Substitutions in a minibinder against a thioesterase

Target thioesterase: MIRTLQLAAATFRPRRAVPGQDLLSPSVTRMRVHLSDLDLYRHVNNGIYLQCMDVARSNFLADLGAFDALNERGWYPVVAAQTIKYRRSLTFRQRFEITTTLLGWDERVVYLEQAFSRRGRDGAPEHVARGIVAGRFLGRDGTRVASPDVVELIVGAPLPSPTLPDDVATWARAVDVAAR

Starting minibinder: SHELMRMAALAQMLDVAIKFFSKLLKAAKASGGGVSEESKKEDARLIKQLKKYAKQLKKLFKKISSEADKAEFRKIADKAMDVFAELLRRATN

This is the structural model for those sequences.
């Protein structure tokens, strides 16, 4: 519930753009575990991680100052596929961060890494979970917007995609979201 | 009809939000721990304001027919979103 409301807020009242943020810069969303996130075992429900990732992706676009241009064109993001690997549990009141990084794109989709971390016992970052998201943009009529067009809108010029990490490229082919 | 769909979605989201914040306030009043009476009073005021705006938006949406009607809806929606964002900030910090 709270994460659905956070997504609405992040979309309708985006946070301030970050000066100097570029498309390939990481975006950090800081959160705290709330009671409504927990399952019967007092751990964050596995599905809540996906909802937190939605909020963090909205903040990624906000940090770039991208919402005005996207909204003017009626372009909006949707998830085509995603995967997450859980390494450590989050529990009540723990603070954590989601670092969202654009890894690259093809004609059909963009690929984001979303890494969950918390402060460990020694104060160093401790890995919690890693998600990969294949997203796409749709226009007002629901037709797909080519990924390079979205990139050009945000950057102000054409930009070639970085090479995807091998594990991400393999996953994208396996789940059939990669451009052919 | 795209704008009308977004207007209806906003009104529905505000109803969900009001129920959620009201439950949080009720729990805070019952527990008494960690939340000042002044903070609970401010939350109550904001929830009441949000309810007022949500009611206005529902009423306007049922009668919406002109660009002037849409402009009035957007004006009230903007105010409702400010109150919603403040309640959410207070609940998450």
């Amino acid at each position: 519930m709270i994460r659905t409301l956070q997504l609405a807020a992040a979309t309708f009242r985006p946070r301030r753009a970050v000066p100097g943020q570029d498309l390939l810069s990481p975006s950090v969303t800081r959160m705290r575990v709330h009671l409504s996130d927990l399952d019967l075992y007092r751990h964050v429900n596995n599905g809540i991680y996906l909802q937190c990732m939605d909020v963090a992706r909205s903040n990624f676009l906000a940090d770039l100052g991208a919402f005005d241009a996207l909204n003017e064109r009626g372009w909006y993001p949707v998830v085509a596929a995603q995967t997450i690997k859980y390494r450590r549990s989050l529990t009540f009141r723990q603070r954590f961060e989601i670092t969202t990084t654009l890894l690259g794109w093809d004609e059909r989709v963009v690929y984001l890494e979303q890494a969950f971390s918390r402060r460990g016992r020694d104060g160093a970052p401790e890995h919690v979970a890693r998600g990969i998201v294949a997203g796409r943009f749709l226009g007002r009529d629901g037709t797909r917007v080519a990924s390079p067009d979205v990139v050009e809108l945000i950057v102000g010029a054409p930009l070639p995609s970085p090479t995807l990490p091998d594990d991400v490229a393999t996953w994208a082919r396996a789940v059939d979201v990669a451009a052919r | 009809s795209h704008e009308l769909m977004r207007m209806a979605a906003l009104a529905q989201m505000l109803d969900v939000a009001i129920k959620f914040f009201s439950k949080l306030l009720k729990a805070a009043k019952a527990s008494g721990g960690g939340v000042s009476e002044e903070s609970k009073k401010e939350d109550a005021r904001l929830i009441k304001q949000l309810k007022k705006y949500a009611k206005q938006l529902k009423k306007l949406f049922k009668k919406i027919s002109s660009e002037a009607d849409k402009a009035e809806f957007r004006k009230i929606a903007d105010k409702a979103m400010d109150v919603f964002a403040e309640l959410l900030r207070r609940a998450t910090n």

All structures and outcomes here are computed predictions, with no experimental confirmation.

What would you expect the binder substitutions Leu10→Phe and Ala85→Tyr to do to the strength of binding?

Result: They are predicted to strengthen it, and this variant becomes the parent, the design that is built on and compared against. Neither original residue has a steady contact with the target. Phe10, on helix 1, now rests against target Phe12, while Tyr85, on helix 3, lies against target Ala9 and Arg13 and hydrogen-bonds to their backbone. The larger rings plausibly bridge gaps, though their contributions cannot be separated here.

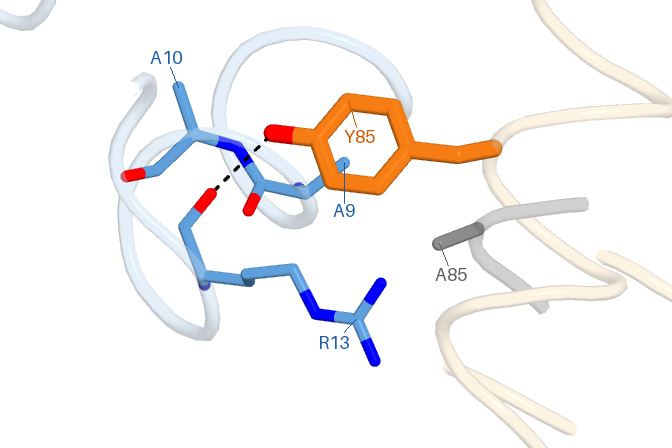
Ala85→Tyr beside target Ala9, Ala10 and Arg13, with the old side chain gray, the new one orange and target residues blue. Dashes in these pictures mark polar contacts in a single prediction; the text counts only contacts that most of the models share.

What do Ala9→Gly and Phe10→Leu in the binder do to affinity for the target?

Result: They lower predicted affinity sharply, so the parent stays. Leu10 still meets target Phe12, and binder position 9 only grazes it, as before. However, Tyr85 loses its backbone hydrogen bonds and Met81 leaves target Ala9. Glycine may loosen helix 1, and the smaller leucine may shift how the binder sits.

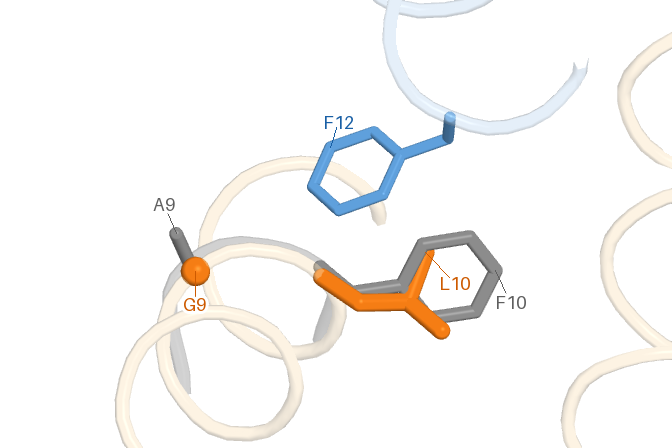
Phe10→Leu and Ala9→Gly beside target Phe12.

Does combining Asp78→Gln, Asp82→Ser and Leu88→Trp raise, lower or preserve binding?

Result: It greatly lowers predicted binding and is dropped. In the parent, both aspartates form salt bridges with target Arg13, and Leu88 sits against target Ile2 and Gln6. The variant cannot be placed reliably on the target, so its contacts are unknown. Losing the negative charges is a likely cost, and tryptophan may be too bulky.

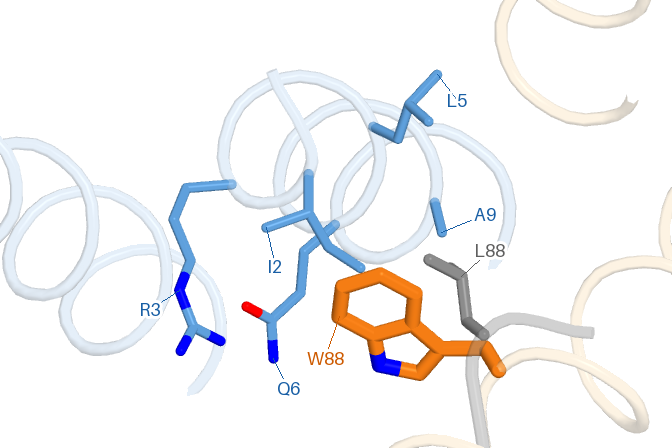
Leu88→Trp near target Ile2, Leu5 and Gln6.

How would you expect Leu88→Phe alone to affect binding strength, if at all?

Result: It is predicted to weaken binding, and the parent is retained. Phenylalanine covers target Ile2 and Gln6 as leucine does. Elsewhere, Val16 reaches target Leu5, but His2 leaves target Arg140, Met13 leaves target Phe12, and Tyr85 loses its hydrogen bond to the backbone of target Arg13. In this parent, fitting the ring seems to disturb other contacts.

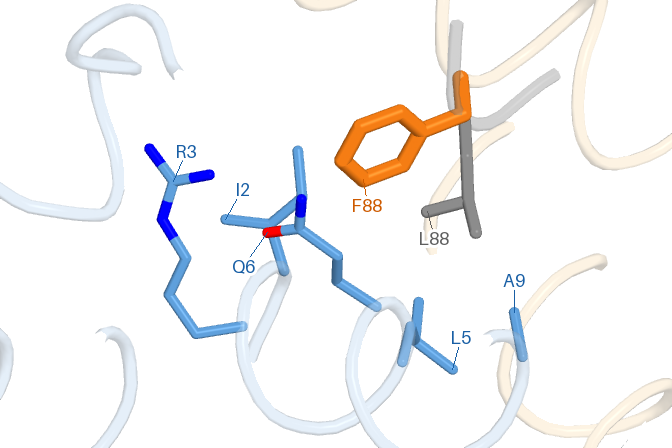
Leu88→Phe near target Ile2, Leu5 and Gln6.

What happens to affinity with the binder substitutions Arg6→Tyr, Ala9→Met, Phe10→Met and Phe84→Ser?

Result: Predicted affinity falls steeply, and the variant is set aside. No trustworthy bound arrangement emerges. The parent's Arg6 and Ala9 only brush the target, whereas Phe10 lies against target Phe12 and Phe84 against target Leu5 and Ala9. Removing both rings probably strips away useful nonpolar surface.

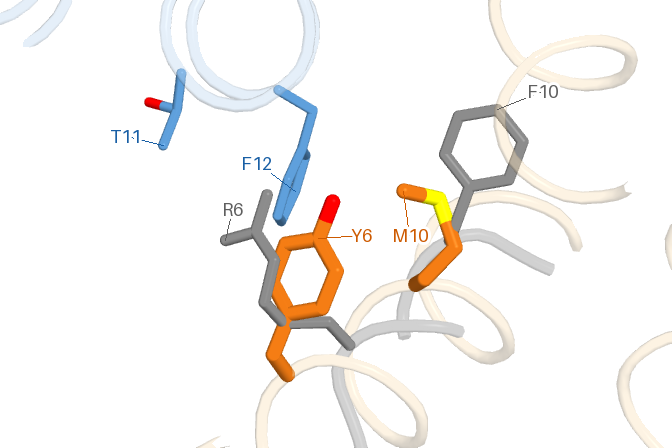
Arg6→Tyr and Phe10→Met beside target Thr11 and Phe12.

Is binding raised, lowered or preserved by Arg6→Val, Phe10→Met, Asp78→Glu and Asp82→Ala?

Result: Modelled binding is much lower, so nothing carries forward. The complex is too uncertain to show new contacts. Glutamate keeps the charge at position 78, but alanine cannot replace the salt bridge from Asp82 to target Arg13, and methionine offers target Phe12 no ring. Either loss could contribute.

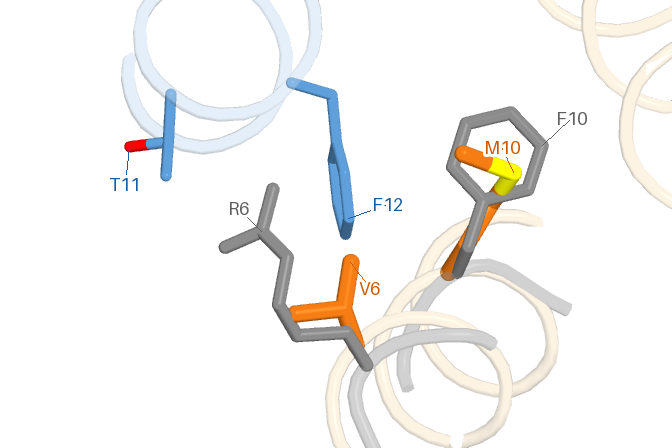
Arg6→Val and Phe10→Met beside target Thr11 and Phe12.

What would you expect Phe10→Leu, Leu24→Glu and Tyr85→Phe to do to binding strength?

Result: They are predicted to weaken it, and the parent stands. Phe85 still lies against target Ala9 and Arg13 but lacks the hydroxyl that bonds to their backbone. Leu10 stays on target Phe12, while Glu24 only skims target His34, where leucine makes firmer contact. His2 also parts from target Arg140, and Met81 from target Ala9. The missing hydroxyl is a plausible cause, though it is not tested alone.

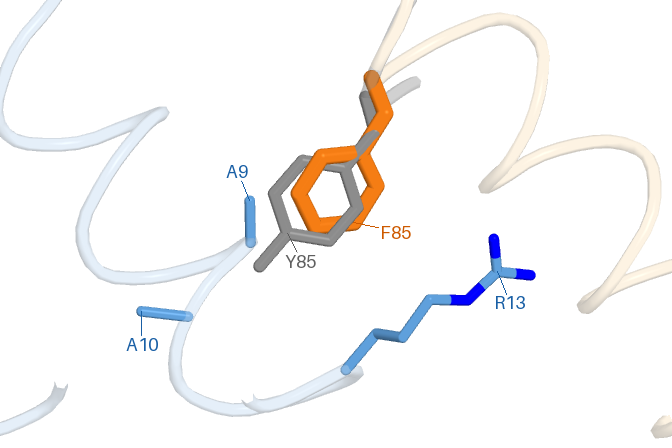
Tyr85→Phe beside target Ala9, Ala10 and Arg13.

What do Asp82→Asn, Phe84→Gln and Asn93→Ile do to affinity?

Result: They lower predicted affinity greatly and are discarded. With no dependable placement, only the parent's contacts offer clues. Asparagine removes a charge facing target Arg13, glutamine puts a polar group by target Leu5 and Ala9, and isoleucine replaces the terminal residue whose backbone hydrogen-bonds to target Arg32. The first two changes seem the likelier costs.

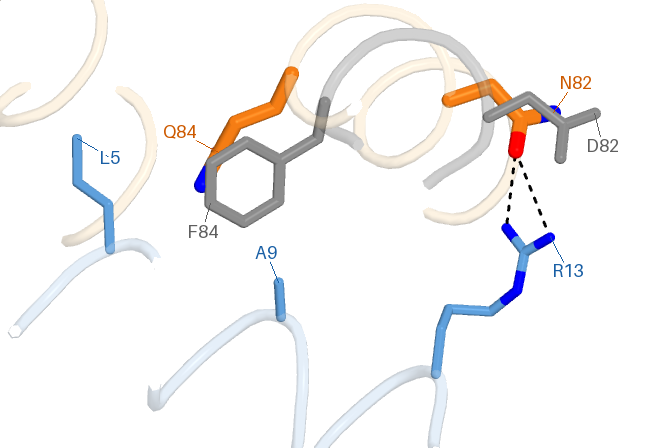
Phe84→Gln and Asp82→Asn beside target Leu5, Ala9 and Arg13.

Do Met13→Phe, Leu24→Glu, Asp78→Glu and Ala91→Val raise, lower or preserve binding?

Result: They raise predicted binding, making this the new parent. Met13 touches target Ala8 and Phe12, and Phe13 extends that coverage to Leu5 and Ala9 of the target helix. Glu24 replaces nonpolar contact with a hydrogen bond to target His34. Glu78 keeps the salt bridge and backbone hydrogen bond with target Arg13, and Val91 stays marginal. Ala17 and Phe84 ease away from target Leu5, which Val16 now meets, and Thr92 leaves target Ile2. The broad ring and new hydrogen bond may together outweigh those losses.

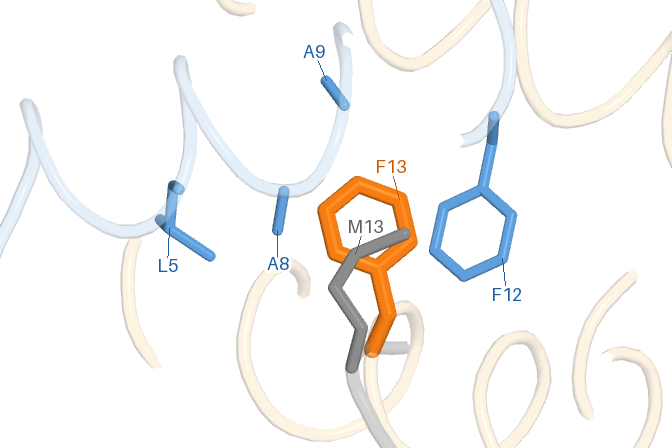
Met13→Phe beside target Leu5, Ala8, Ala9 and Phe12.

What, if anything, would you expect Phe10→Leu alone to do to binding strength?

Result: It is predicted to weaken binding, so Phe10 stays. Leucine still reaches target Phe12. Met81 gains contact with that residue and Phe84 with target Leu5, but Val16 leaves target Leu5 and Glu78 loses its backbone hydrogen bond to target Arg13. This isolates a preference for phenylalanine over leucine, perhaps because two aromatic rings fit together more closely.

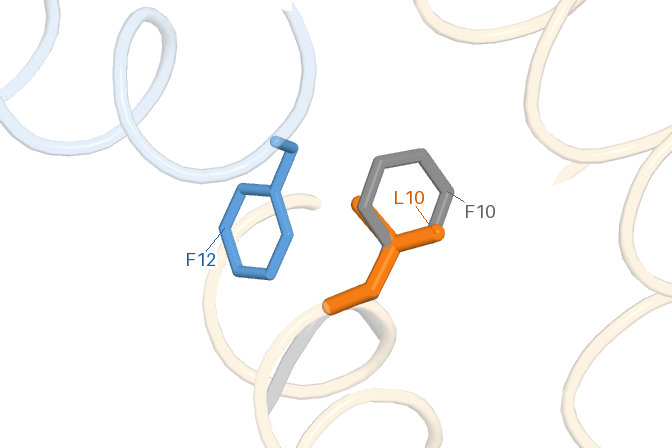
Phe10→Leu beside target Phe12.

What does Ala77→Lys do to affinity for the target?

Result: It raises computed affinity and joins the parent. Alanine, on helix 3, has no steady target contact. Lysine lies against target Phe12 and hydrogen-bonds to its backbone, which suits a long hydrocarbon chain tipped with a hydrogen-bond donor. Phe84 also regains target Leu5. These gains apparently outweigh the loss of the backbone hydrogen bond from Glu78 to target Arg13.

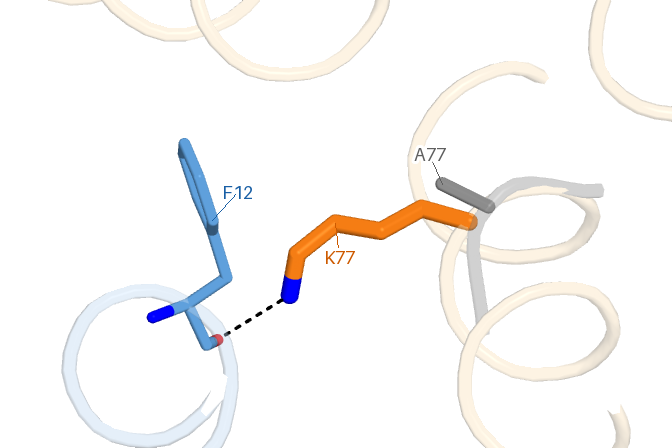
Ala77→Lys beside target Phe12.

Is binding raised, lowered or preserved by Phe10→Tyr, Ala17→Gly and Lys77→Leu?

Result: Predicted binding drops sharply, leaving the parent unchanged. The variant's position on the target is unresolved. Leucine cannot supply lysine's hydrogen bond to target Phe12, and tyrosine adds a hydroxyl at a nonpolar contact with the same residue. Ala17 only grazes target Leu5, but glycine may destabilize helix 1. Any of these could matter.

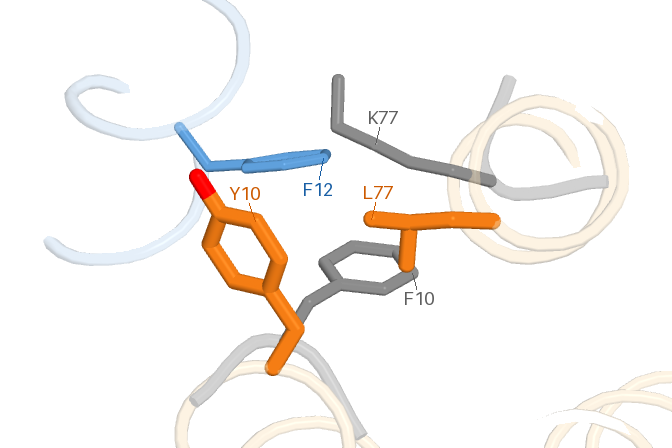
Phe10→Tyr and Lys77→Leu beside target Phe12.

How would you expect the binder substitutions Ala9→Ile, Phe13→Trp, Asp82→Trp and Leu88→Thr to affect binding strength?

Result: They are predicted to weaken it greatly, and none is kept. No reliable complex emerges. Larger side chains at binder positions 9 and 13 may crowd the target helix around Phe12. Trp82 gives up a salt bridge to target Arg13, and threonine offers target Ile2 and Gln6 less nonpolar surface than leucine.

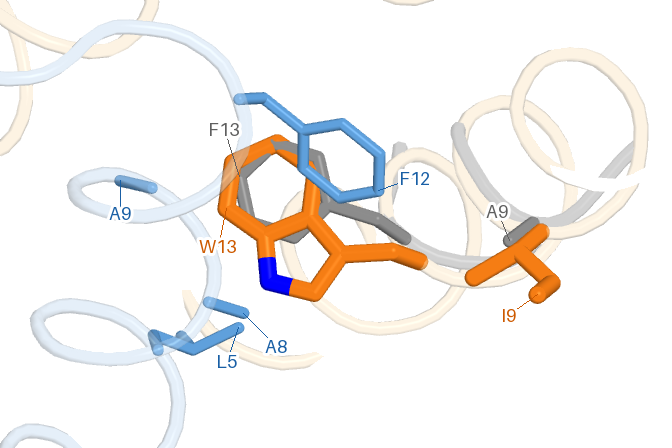
Phe13→Trp and Ala9→Ile, laid onto the parent's pose, beside target Leu5, Ala8, Ala9 and Phe12.

What happens to affinity with His2→Tyr, Phe13→Met and Phe61→Tyr?

Result: Modelled affinity falls, and the parent is retained. Tyr2 settles against target Arg140, which histidine only brushes, while position 61, on helix 2, has no steady target contact either way. Met13 keeps target Ala8 and Phe12 but gives up target Leu5 and Ala9. That narrower coverage may explain the decline, despite added contacts from binder Glu78, Met81 and Thr92.

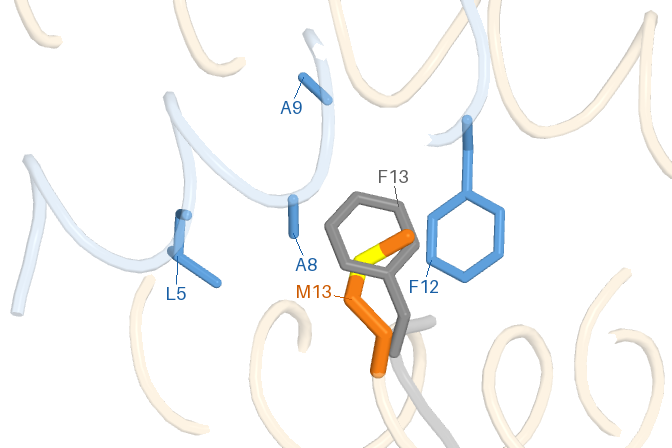
Phe13→Met beside target Leu5, Ala8, Ala9 and Phe12.

Do His2→Tyr, Arg6→Val and Leu88→Phe raise, lower or preserve binding?

Result: They raise predicted binding, and all three are adopted. Tyr2 again firms up the contact with target Arg140, Val6 stays peripheral like the arginine, and Phe88 takes leucine's place against target Ile2 and Gln6. Glu78 recovers its backbone hydrogen bond to target Arg13, and Tyr85 adds one to the backbone of target Ala10. Since Leu88→Phe alone is unfavorable in an earlier parent, either its effect depends on its surroundings or the other substitutions compensate.

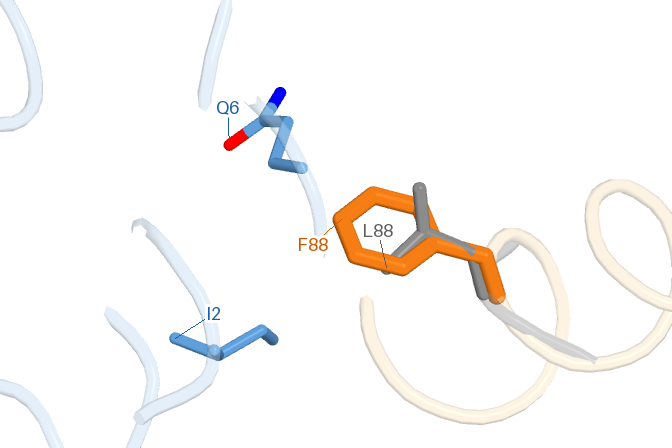
Leu88→Phe beside target Ile2 and Gln6.

What would you expect Ala17→Leu, Asp82→Glu and Phe84→Tyr to do to binding strength?

Result: They are predicted to weaken it severely, so the parent stays. The variant's contacts cannot be read with confidence. In the parent, Ala17 meets target Leu5 and Phe84 meets target Ala9, perhaps leaving little room for extra atoms. Glutamate preserves the charge at position 82, but its length may misalign the salt bridge with target Arg13.

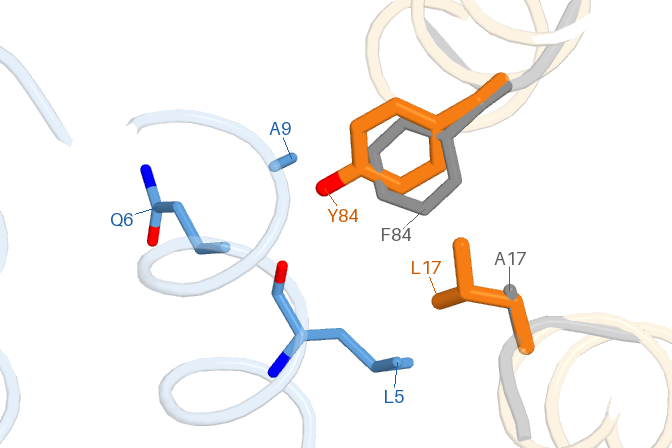
Phe84→Tyr and Ala17→Leu, laid onto the parent's pose, beside target Leu5, Gln6 and Ala9.

What do Phe20→Glu, Asp82→Tyr, Tyr85→Glu and Val91→Tyr do to affinity?

Result: They lower predicted affinity steeply and are not kept. Glu20 retains target Met1 and Leu5 but loses target Ile2 and His34. Glu85 takes over the salt bridge to target Arg13 that Tyr82 gives up, at the price of the Tyr85 ring contacts and backbone hydrogen bonds. Glu24 and Glu78 lose hydrogen bonds too. Tyr91 reaches target Ile2, unlike valine, but apparently cannot compensate.

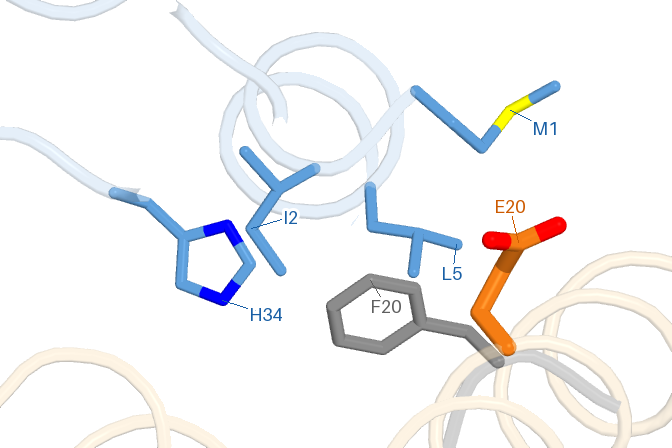
Phe20→Glu beside target Met1, Ile2, Leu5 and His34.

The best design overall, predicted to bind far better than the start, carries His2→Tyr, Arg6→Val, Leu10→Phe, Met13→Phe, Leu24→Glu, Ala77→Lys, Asp78→Glu, Ala85→Tyr, Leu88→Phe and Ala91→Val.

Final minibinder: SYELMVMAAFAQFLDVAIKFFSKELKAAKASGGGVSEESKKEDARLIKQLKKYAKQLKKLFKKISSEADKAEFRKIKEKAMDVFYELFRRVTN

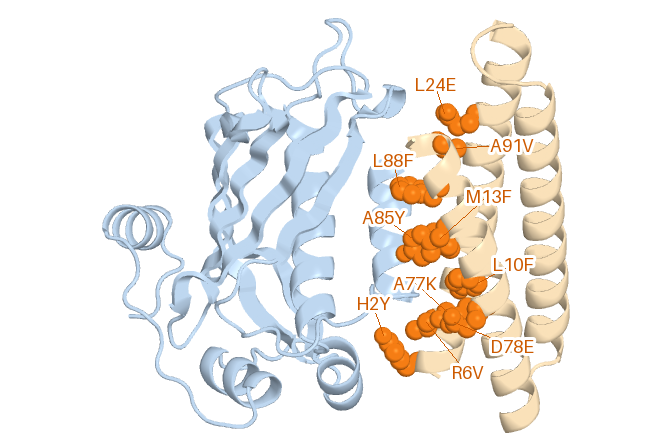
The whole final complex, with the target pale blue, the binder pale orange and side chains that differ from the start as orange spheres.

The predictions favor a binder whose helices 1 and 3 cover the target's N-terminal helix with aromatic side chains: Phe10 against target Phe12, Phe13 across target Leu5, Ala8, Ala9 and Phe12, Phe20 around target Met1, Ile2 and Leu5, and Phe84 against target Ala9. Position 88 suits leucine or phenylalanine, depending on context. Tyrosine at 85 supplies both a ring and a hydroxyl for the target backbone.

Around this core, they favor acidic residues facing target Arg13, with aspartate or glutamate at 78 and aspartate at 82, and lysine at 77 reaching the backbone of target Phe12. Glu24 by target His34 and Tyr2 by target Arg140 add edge contacts, though neither is tested alone. The predictions argue against replacing Asp82, trading core rings for smaller or polar side chains, putting glycine in helix 1, and adding bulk at binder positions 9 and 17 or tryptophan at 13 and 88. Most of these cautions rest on combined substitutions, so they are less certain than the preferences for Phe10 and Lys77.